The starting design is an antibody Fv, a pair of heavy-chain and light-chain variable domains, set against a loop and neighboring helices of the Epsin-1 ENTH domain from Schizosaccharomyces pombe. All structures and binding effects here are computed predictions, not measurements.

Target: NFSKGYTDTQIKVRNATTNDSWGPSGTAMAEIAELTYDQNEMLEVMDIIDRRLNDKGKNWRHVFKSLSLLEYCLHNGSENVVRWAKDNIYIITTLREFVYVDDNGHDQGQNVRTKAKEITSLLEDEHALKEAR

Starting design: VH: EVQLVQSGAEVKKPGESLKISCKGSGYSLTYTNVGWVRQMPGKGLEWMGMIDIFLNMFYYSEKFKVQVTISADKSISTAYLQWSSLKASDTAMYYCARTSLDTPRALDYWGQGTLVTVSS VL: DIVMTQTPLSLSVTPGQPASISCRSSQSLLNSNGKTYLHWYLQKPGQSPQLLIYEASNRASGVPDRFSGSGSGTDFTLKISRVEAEDVGVYYCMQSLDAPSTFGQGTKVEIK

The predicted pose of the binder on its target:
């Protein structure tokens, strides 16, 4: 039972960032973005995102979906998410070098590297970020 | 009103290329997935593949993975299905469909279909 | 790929009588998030398919309550409590637990 010992908010983030072949729904991401407007809930959201951004290897989907959820929240969530992302940008910039090739020889790490590059560019361009919001 | 409007019927010869379209309206294309379903004359539905536009991820049935390319242009809310070289066996009705916003893995709205006829 | 098997493949029903269609998957469609990713569609003659039931038992918007879905794991049933003329068409189950999604073969429902 993957949900044991987690708060409802933490469960939502975990369910949006699983190894499932499918990505999270727009509705799931919107619910999480709304939670970021409450400071305590935002910290719970970012805690799970942070942990999953540190996953490696076969858990590349945890990393990729956590970056993608972060990107969604940068556009649609609290400005405190933007502040968190800027304060922690080195986690994201390091992921531009993420490497994982699966058992079939497919470079799944490319998905992570591309998303990390996009998010880094967004955060370093204050005009682009303001326009996106 | 959520709508998916597909491009018109096509009559092609073997070896020709083709790109058919599926334009969405009444909802934001960015956070939904768009899939393609084939129905050969007198046969059932075959799931071909799907694009997750936000994640820029592509899901293909193995049968169709090397046969077709799925793409989208979100600036005009349009998804595409294309062949580089059509075969007579590609003659079929092709539907696009989107995932539900509330139940992201069900196909809740479908296009009207595009009939593709490939004959010499 | 998950194989979906429907029975019967054809069904002829007297108006006003119940109908039942079975769908079996080659593996459980229950996700660790507690949801069962099995959906039912109806394709009426000359029309695009339409969603009837999602996640095994939930009716889609606008679908009459004479349609109901049930089942879990690998065995699923679509029931029509009283078949009407407008219910004629081909019914498909579809799994979306894994990509790629897969359809059953279809069940053609006709009026006697």
């Amino acid at each position: 039972n993957f949900s044991k010992g987690y708060t409802d908010t933490q469960i939502k983030v975990r369910n949006a960032t699983t190894n499932d072949s499918w990505g999270p729904s727009g509705t799931a991401m919107a619910e999480i973005a709304e939670l970021t407007y409450d400071q305590n809930e935002m910290l719970e959201v970012m805690d799970i995102i942070d942990r999953r951004l540190n996953d490696k290897g076969k858990n590349w989907r945890h990393v990729f979906k956590s970056l993608s959820l972060l990107e969604y929240c940068l556009h649609n969530g609290s400005e405190n998410v933007v502040r968190w992302a800027k304060d922690n940008i080195y986690i994201i910039t390091t992921l531009r070098e993420f490497v994982y090739v699966d058992d079939n020889g497919h470079d799944q790490g490319q998905n992570v590297r591309t998303k990390a590059k996009e998010i880094t560019s967004l955060l370093e361009d204050e005009h682009a970020l303001k326009e996106a919001r | 009103e959520v709508q998916l409007v597909q491009s018109g019927a096509e009559v092609k010869k073997p070896g020709e290329s083709l790109k058919i379209s599926c334009k969405g309206s009444g909802y934001s294309l960015t956070y939904t997935n768009v899939g393609w379903v084939r129905q050969m004359p007198g046969k059932g539905l075959e799931w071909m593949g799907m694009i997750d536009i936000f994640l820029n991820m592509f899901y293909y049935s193995e049968k169709f993975k090397v046969q077709v390319t799925i793409s989208a242009d979100k600036s005009i809310s349009t998804a595409y299905l294309q062949w580089s070289s059509l075969k007579a066996s590609d003659t079929a009705m092709y539907y696009c469909a989107r995932t539900s916003l509330d139940t992201p893995r069900a196909l809740d709205y479908w296009g009207q279909g595009t009939l593709v006829t490939v004959s010499s | 790929d998950i194989v979906m098997t429907q029975t019967p493949l054809s069904l002829s029903v007297t108006p006003g009588q119940p109908a039942s269609i079975s769908c079996r998957s080659s593996q459980s469609l229950l996700n660790s998030n507690g949801k069962t990713y099995l959906h039912w569609y109806l394709q009426k003659p000359g029309q695009s398919p339409q969603l009837l039931i999602y996640e095994a038992s939930n009716r889609a918007s606008g679908v009459p309550d004479r349609f109901s879905g049930s089942g879990s794991g690998t065995d699923f049933t679509l029931k029509i409590s009283r078949v009407e003329a407008e219910d004629v068409g081909v019914y498909y189950c579809m799994q979306s637990l894994d990509a790629p999604s897969t359809f059953g073969q279809g069940t053609k429902v006709e009026i006697k």

Numbering runs sequentially along each chain, not by an antibody scheme, and residues without a chain label are the target's.

On the target loop, W22 lies among heavy-chain W47, M50, Y59 and R105 and light-chain A99, and hydrogen-bonds to the CDR-L3 backbone. Nearby, D20 forms a salt bridge with heavy-chain R105 and a hydrogen bond with light-chain N31. On the helices, heavy-chain F54 rests against M29, S68, E71 and Y72, heavy-chain Y31 also meets Y72, and heavy-chain L55 and M57 cover F64. The backbone of heavy-chain L101 hydrogen-bonds to T27.

Each step edits the baseline, the best design so far, and is compared with it.

## Step 1: CDR-H2 and CDR-L1

The edits are F to Y at heavy-chain position 54, N to H at light-chain position 31 and N to D at light-chain position 33. Predicted affinity decreases, so none is kept. The tyrosine hydrogen-bonds to the backbone of S68 and Y72 but loses contact with E71. The histidine preserves the bond to D20, and the aspartate has no stable partner. Extra hydrogen bonds need not improve a design.

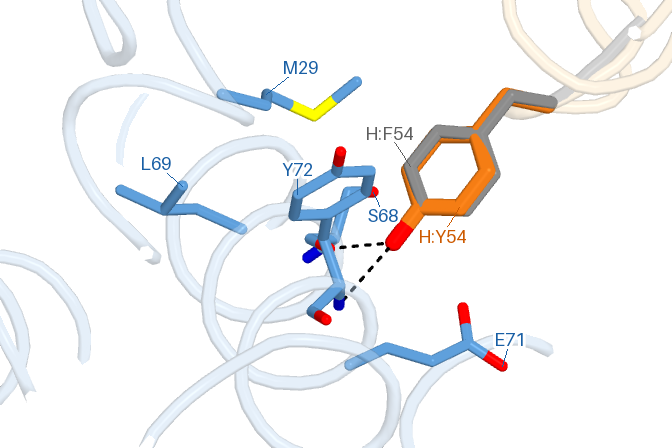
Heavy-chain F to Y at position 54, old side chain gray and new orange, with target M29, S68, L69, E71 and Y72 in blue. These views use one predicted model apiece and draw its polar contacts as dashes; only those that persist from model to model count as bonds in the text.

## Step 2: CDR-H2, CDR-H3 and CDR-L1

Heavy-chain F to Y at position 54 and A to S at position 106, with light-chain N to H at position 31, give a weaker predicted binder, and the baseline stands. Here the tyrosine bonds to N76 and retains only Y72 of its former neighbors, while heavy-chain L55 shifts off F64. The histidine still bonds to D20, and the serine makes no lasting contact.

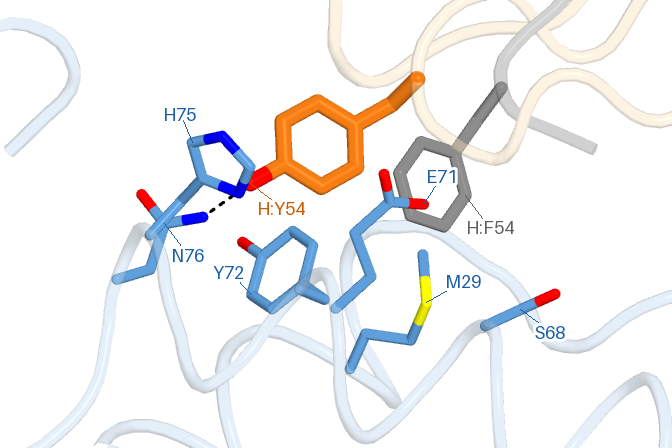
Heavy-chain F to Y at position 54, with target M29, S68, E71, Y72, H75 and N76.

## Step 3: A single hydroxyl

The modeled complex suggests that F to Y at heavy-chain position 54, alone, loosens binding, so it is dropped. The tyrosine bonds to the Y72 backbone but leaves S68 and E71, and contacts with F64, S21 and T27 are lost elsewhere. In this background, accommodating the hydroxyl may cost more than its bond returns.

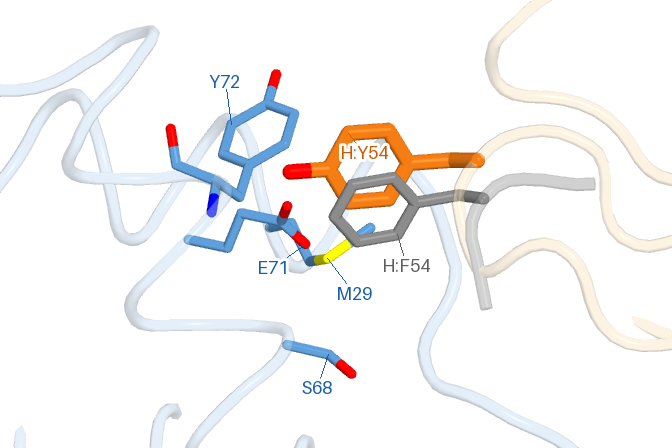
Heavy-chain F to Y at position 54, with target M29, S68, E71 and Y72.

## Step 4: An aromatic in CDR-L1

With S to F at light-chain position 32, predicted affinity falls slightly, and the edit is not kept. Neither side chain holds a target contact. Heavy-chain D102 gains a hydrogen bond to T27, so the contacts do not explain the small loss.

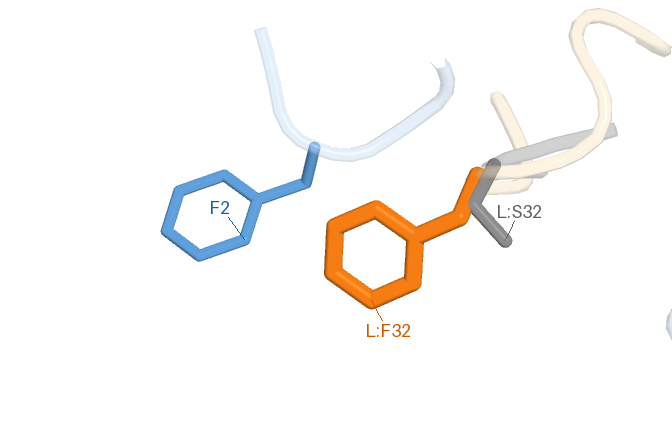
Light-chain S to F at position 32, with target F2.

## Step 5: CDR-H2 and CDR-L1

Heavy-chain F to Y at position 54 and F to I at position 58 join light-chain N to H at position 31. The variant is a weaker predicted binder and is set aside. The tyrosine hydrogen-bonds to S68, E71 and Y72, the histidine keeps D20, and the isoleucine has no stable partner. Heavy-chain W47 and Y59 both lose W22, which may outweigh the new bonds.

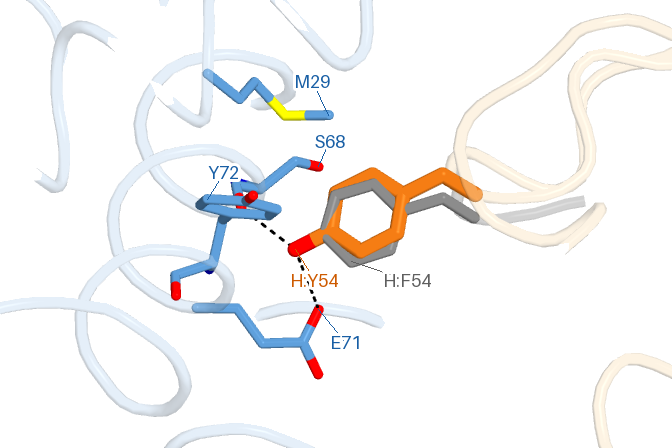
Heavy-chain F to Y at position 54, beside target M29, S68, E71 and Y72.

## Step 6: Beside target W22

The model suggests that M to Y at heavy-chain position 50 greatly loosens binding, so methionine stays. The tyrosine still touches W22, but heavy-chain W47 and Y59 no longer do. A flexible methionine can mold itself around the target's indole ring, whereas a rigid aromatic probably displaces it.

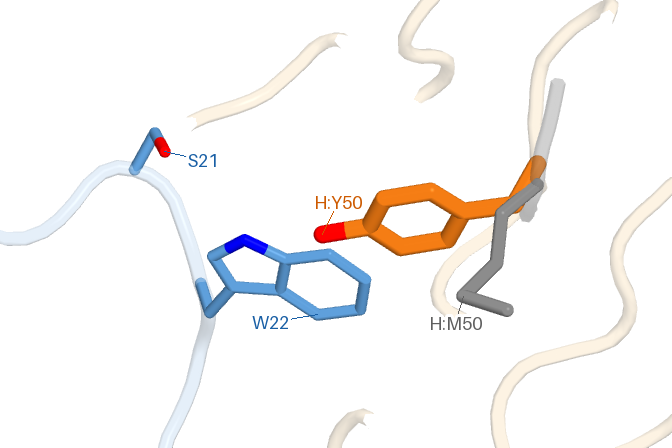
Heavy-chain M to Y at position 50, with target S21 and W22.

## Step 7: Larger nonpolar side chains

With L to F at heavy-chain position 55 and S to L at light-chain position 101, predicted affinity drops sharply, and both are discarded. The phenylalanine reaches beyond F64 to G23, P24, K65 and S68. The leucine presses against W22, which serine only grazes. Again heavy-chain W47 and Y59 lose W22, suggesting that added bulk disturbs the fit, though either edit could be responsible.

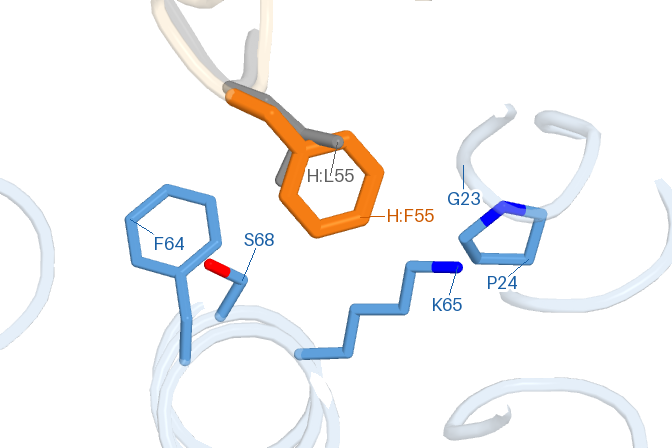
Heavy-chain L to F at position 55, with target G23, P24, F64, K65 and S68.

## Step 8: Polar groups at the helices

Heavy-chain Y to D at position 31 and L to H at position 55 give a far weaker predicted binder, and neither is kept. The original side chains cover the aromatic Y72 and F64, surfaces that polar replacements plausibly suit less well. The variant cannot be placed reliably on the target, so its new contacts are unknown.

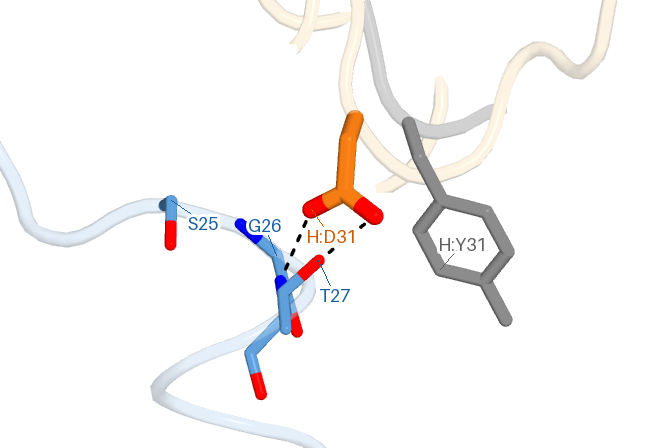
Heavy-chain Y to D at position 31, the old binder laid onto the new pose, with target S25, G26 and T27.

## Step 9: CDR-H1, CDR-H2 and CDR-L1

Heavy-chain L to I at position 29 and F to Y at position 54, with light-chain N to H at position 31, loosen binding in the model. The baseline holds. Isoleucine, like leucine, has no lasting target contact. The tyrosine trades E71 for bonds to the S68 and Y72 backbone, and the histidine keeps D20. Losing the heavy-chain W47 contact with W22 and the heavy-chain L101 bond to T27 may contribute.

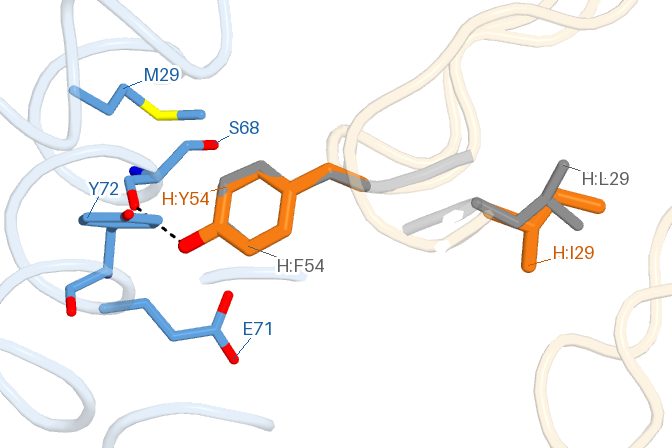
Heavy-chain F to Y at position 54 and L to I at position 29, with target M29, S68, E71 and Y72.

## Step 10: An amide in CDR-H3

With T to N at heavy-chain position 103, predicted affinity increases, and this becomes the baseline. Threonine has no stable contact, and asparagine merely brushes S25. The gains lie elsewhere: heavy-chain L101 forms a backbone-to-backbone bond with T27, heavy-chain D102 also bonds to T27, and heavy-chain Y59 settles against S21. Asparagine readily adopts turn conformations, so it may help the loop present its neighbors.

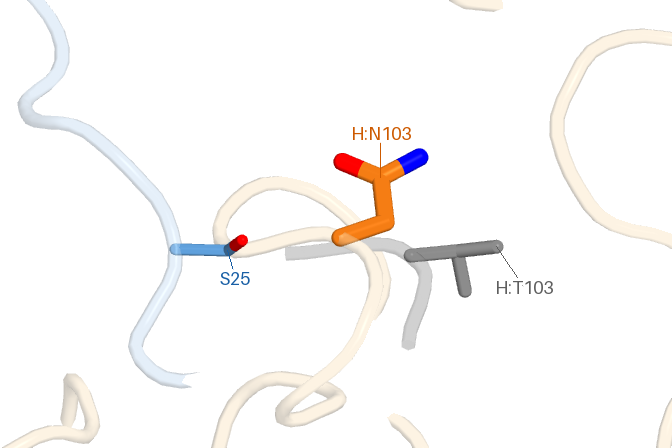
Heavy-chain T to N at position 103, with target S25.

## Step 11: Branched side chains

Heavy-chain D to I at position 52 accompanies light-chain D to V at position 98 and A to I at position 99. The variant is predicted to bind far more weakly and is dropped. Both isoleucines touch W22, as the alanine does in the baseline, while valine loses aspartate's marginal contact with it. Heavy-chain W47 loses W22 and light-chain N31 loses D20, consistent with crowding around the target loop.

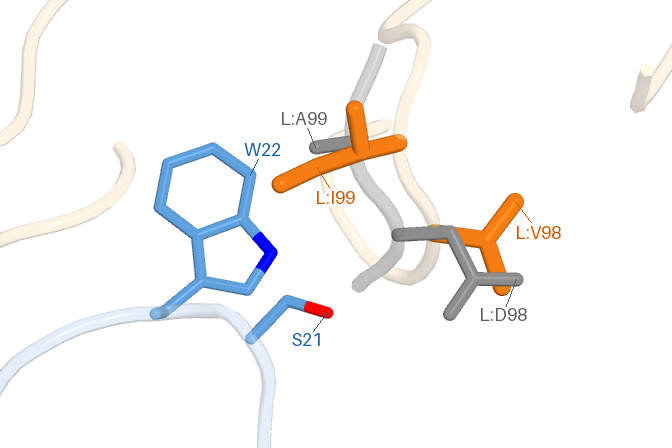
Light-chain A to I at position 99 and D to V at position 98, with target S21 and W22.

## Step 12: CDR-H2 and CDR-H3

The modeled complex suggests that heavy-chain F to Y at position 54 with D to A at position 108 tightens binding. Both enter the baseline. The tyrosine gives up E71, keeps M29, S68 and Y72, and bonds to the backbone of S68 and Y72. Heavy-chain L101 gains a backbone bond with G26. Neither aspartate nor alanine engages the target. Since tyrosine alone fares worse in step 3, the alanine, the inherited asparagine or both may make the difference indirectly.

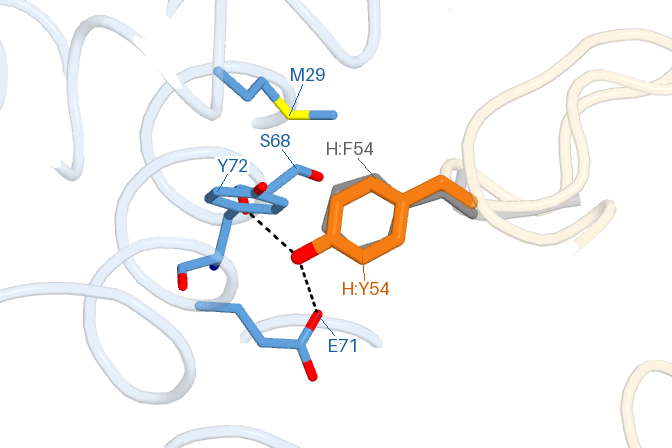
Heavy-chain F to Y at position 54, among target M29, S68, E71 and Y72.

## Step 13: CDR-H3 and CDR-L1

Heavy-chain T to D at position 99 joins light-chain N to H at position 31 and N to D at position 33. Predicted affinity falls steeply, and none is kept. The histidine only grazes D20, losing the hydrogen bond, and the light-chain aspartate brushes N15. Heavy-chain Y31 loses Y72, and heavy-chain Y54 loses S68. The heavy-chain aspartate has no target partner, but its charge might unsettle CDR-H3.

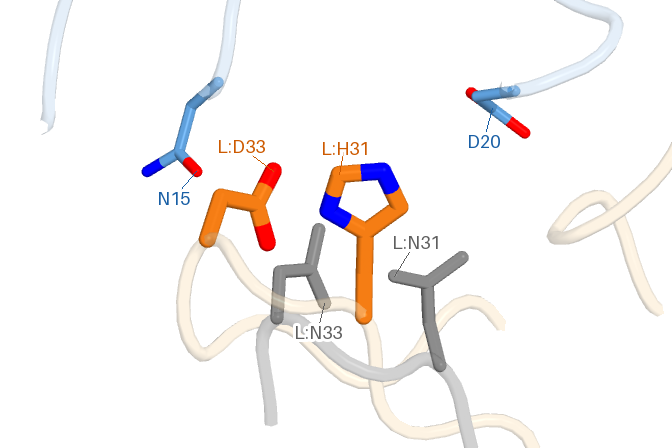
Light-chain N to H at position 31 and N to D at position 33, with target N15 and D20.

## Step 14: A larger ring

Y to W at heavy-chain position 54 is predicted to bind about as well as the baseline, so tyrosine stays. Tryptophan lies against M29, E71 and Y72, keeping the bond to the S68 backbone but not that to Y72. This site appears to have room for a larger aromatic.

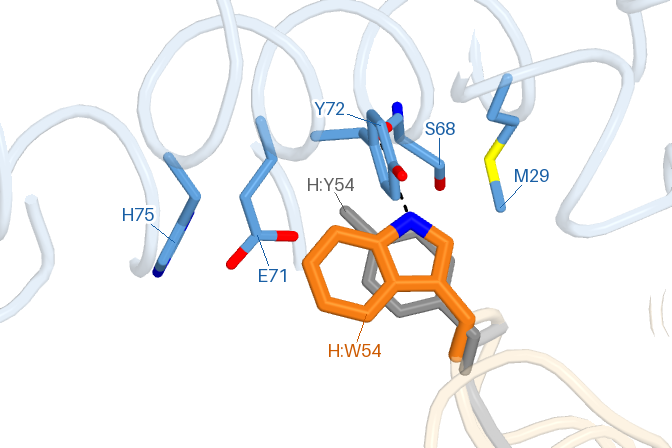
Heavy-chain Y to W at position 54, with target M29, S68, E71, Y72 and H75.

## Step 15: CDR-H2, CDR-H3 and CDR-L3

Heavy-chain Y to E at position 54 and D to Y at position 102, with light-chain S to I at position 101, greatly loosen modeled binding and are discarded. Glutamate touches M29 and Y72 but loses the backbone bonds, and E71 may repel it. The new tyrosine forfeits aspartate's bond to T27, and heavy-chain L101 loses its backbone pairing with G26 and T27. Isoleucine moves against W22. No single cause can be isolated.

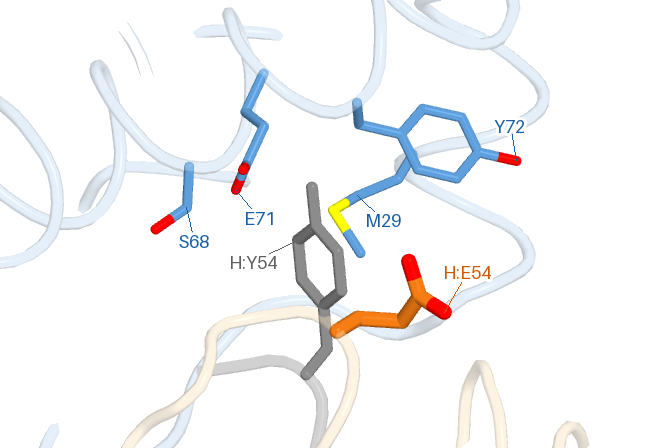
Heavy-chain Y to E at position 54, with target M29, S68, E71 and Y72.

## Step 16: CDR-H3 and CDR-L3

Heavy-chain R to M at position 105 comes with light-chain L to I at position 97 and S to V at position 101. Predicted affinity is roughly maintained, and the baseline stays. Methionine keeps W22 but cannot form the D20 salt bridge. Isoleucine, like leucine, skims W22, while valine makes fuller contact than serine. Either the salt bridge contributes little or new contacts, including heavy-chain Y59 against W22, offset its loss.

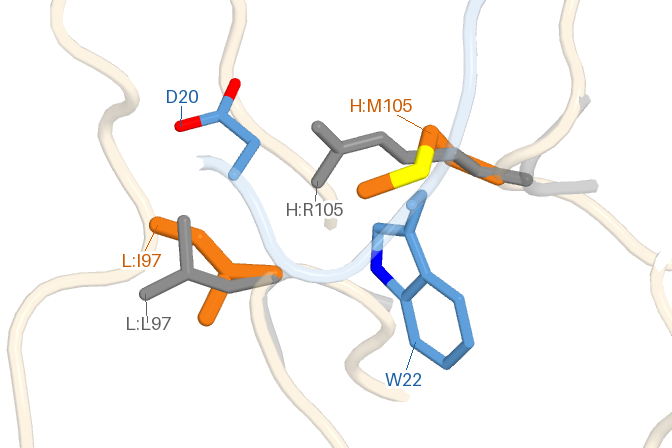
Heavy-chain R to M at position 105 and light-chain L to I at position 97, with target D20 and W22.

## Step 17: CDR-H2 and CDR-L1

Y to F at heavy-chain position 54 with N to D at light-chain position 31 is about level with the baseline in predicted binding, and neither is adopted. Phenylalanine keeps M29, S68 and Y72 without the hydrogen bonds. Aspartate replaces the bond to D20 with a nearby like charge. The contacts suggest a loss that does not appear, so these polar bonds may be worth little.

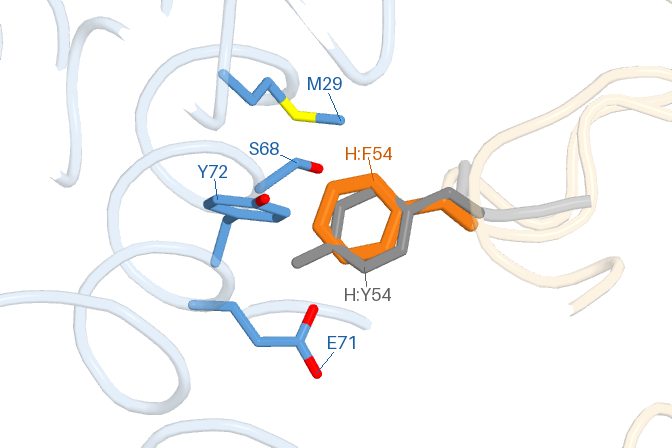
Heavy-chain Y to F at position 54, with target M29, S68, E71 and Y72.

## Step 18: CDR-H1, CDR-H3 and CDR-L1

Heavy-chain S to E at position 28 and A to P at position 106, with light-chain N to H at position 31, tighten binding in the model. All carry forward. Histidine keeps the D20 bond and also lies against that residue. Neither heavy-chain position engages the target, but heavy-chain P104 gains a backbone bond to W22 as light-chain S96 trades its own for close contact. Proline may stiffen CDR-H3 usefully. Histidine also appears in several losing variants, so credit belongs to the combination.

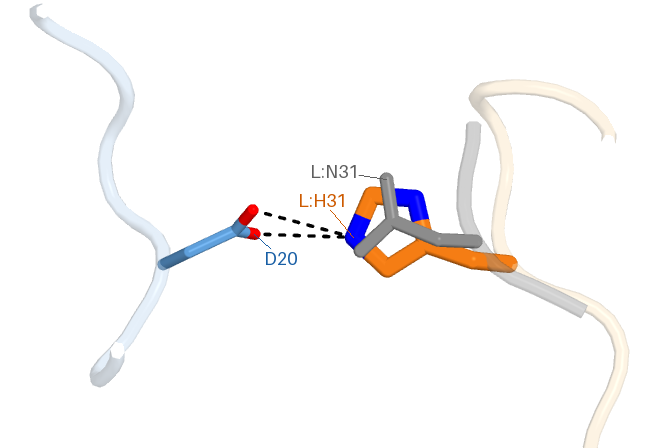
Light-chain N to H at position 31, with target D20.

## Step 19: The CDR-L3 proline

With P to T at light-chain position 100, predicted affinity is about unchanged, and proline stays. Neither residue holds a target contact. W22 gains bonds to the backbone of light-chain S96 and L97 and loses that to heavy-chain P104, an apparently even exchange.

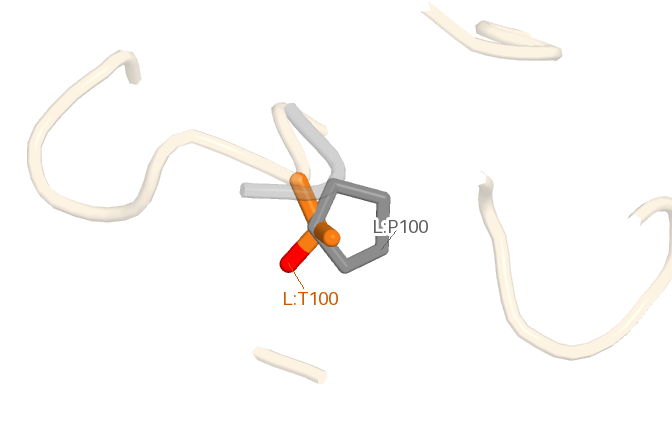
Light-chain P to T at position 100, with no target residue near enough to draw.

## What the target wants

The best design comes from step 18 and is predicted to bind far better than the start. It carries heavy-chain E28, Y54, N103, P106 and A108, and light-chain H31.

Final design: VH: EVQLVQSGAEVKKPGESLKISCKGSGYELTYTNVGWVRQMPGKGLEWMGMIDIYLNMFYYSEKFKVQVTISADKSISTAYLQWSSLKASDTAMYYCARTSLDNPRPLAYWGQGTLVTVSS VL: DIVMTQTPLSLSVTPGQPASISCRSSQSLLHSNGKTYLHWYLQKPGQSPQLLIYEASNRASGVPDRFSGSGSGTDFTLKISRVEAEDVGVYYCMQSLDAPSTFGQGTKVEIK

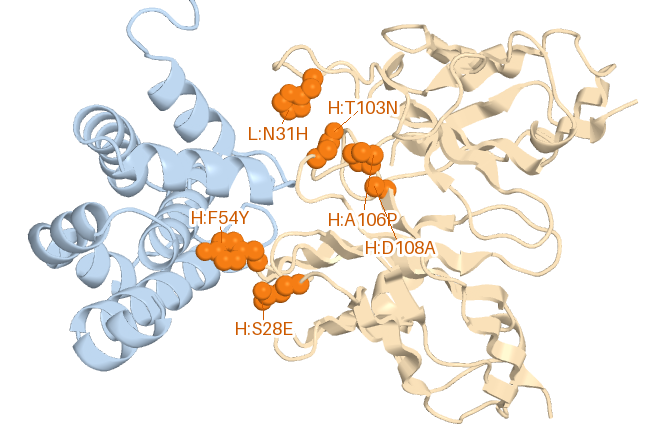
The final complex, target pale blue and binder pale orange, with side chains that differ from the start as orange spheres.

The predictions favor a snug, uncrowded site for W22, with flexible heavy-chain M50 and R105 and small light-chain S96 and A99. Valine at light-chain position 101 is tolerated, but variants carrying leucine or isoleucine there fare far worse, always alongside other edits. Light-chain H31 and heavy-chain R105 suit D20, though neither polar bond appears indispensable.

On the helices, they favor an aromatic at heavy-chain position 54 against M29, S68 and Y72, with the preferred ring depending on the background. Heavy-chain Y31, L55 and M57 supply largely nonpolar cover for Y72 and F64.

They also favor a CDR-H3 that presents the backbone of heavy-chain L101 to G26 and T27, and heavy-chain D102 to T27. Every improving step includes an edit in this loop at a position with little or no target contact, suggesting that its shape matters. The changes to avoid, by these predictions, are substantial added bulk around W22 and charged or polar replacements for the side chains covering the helices.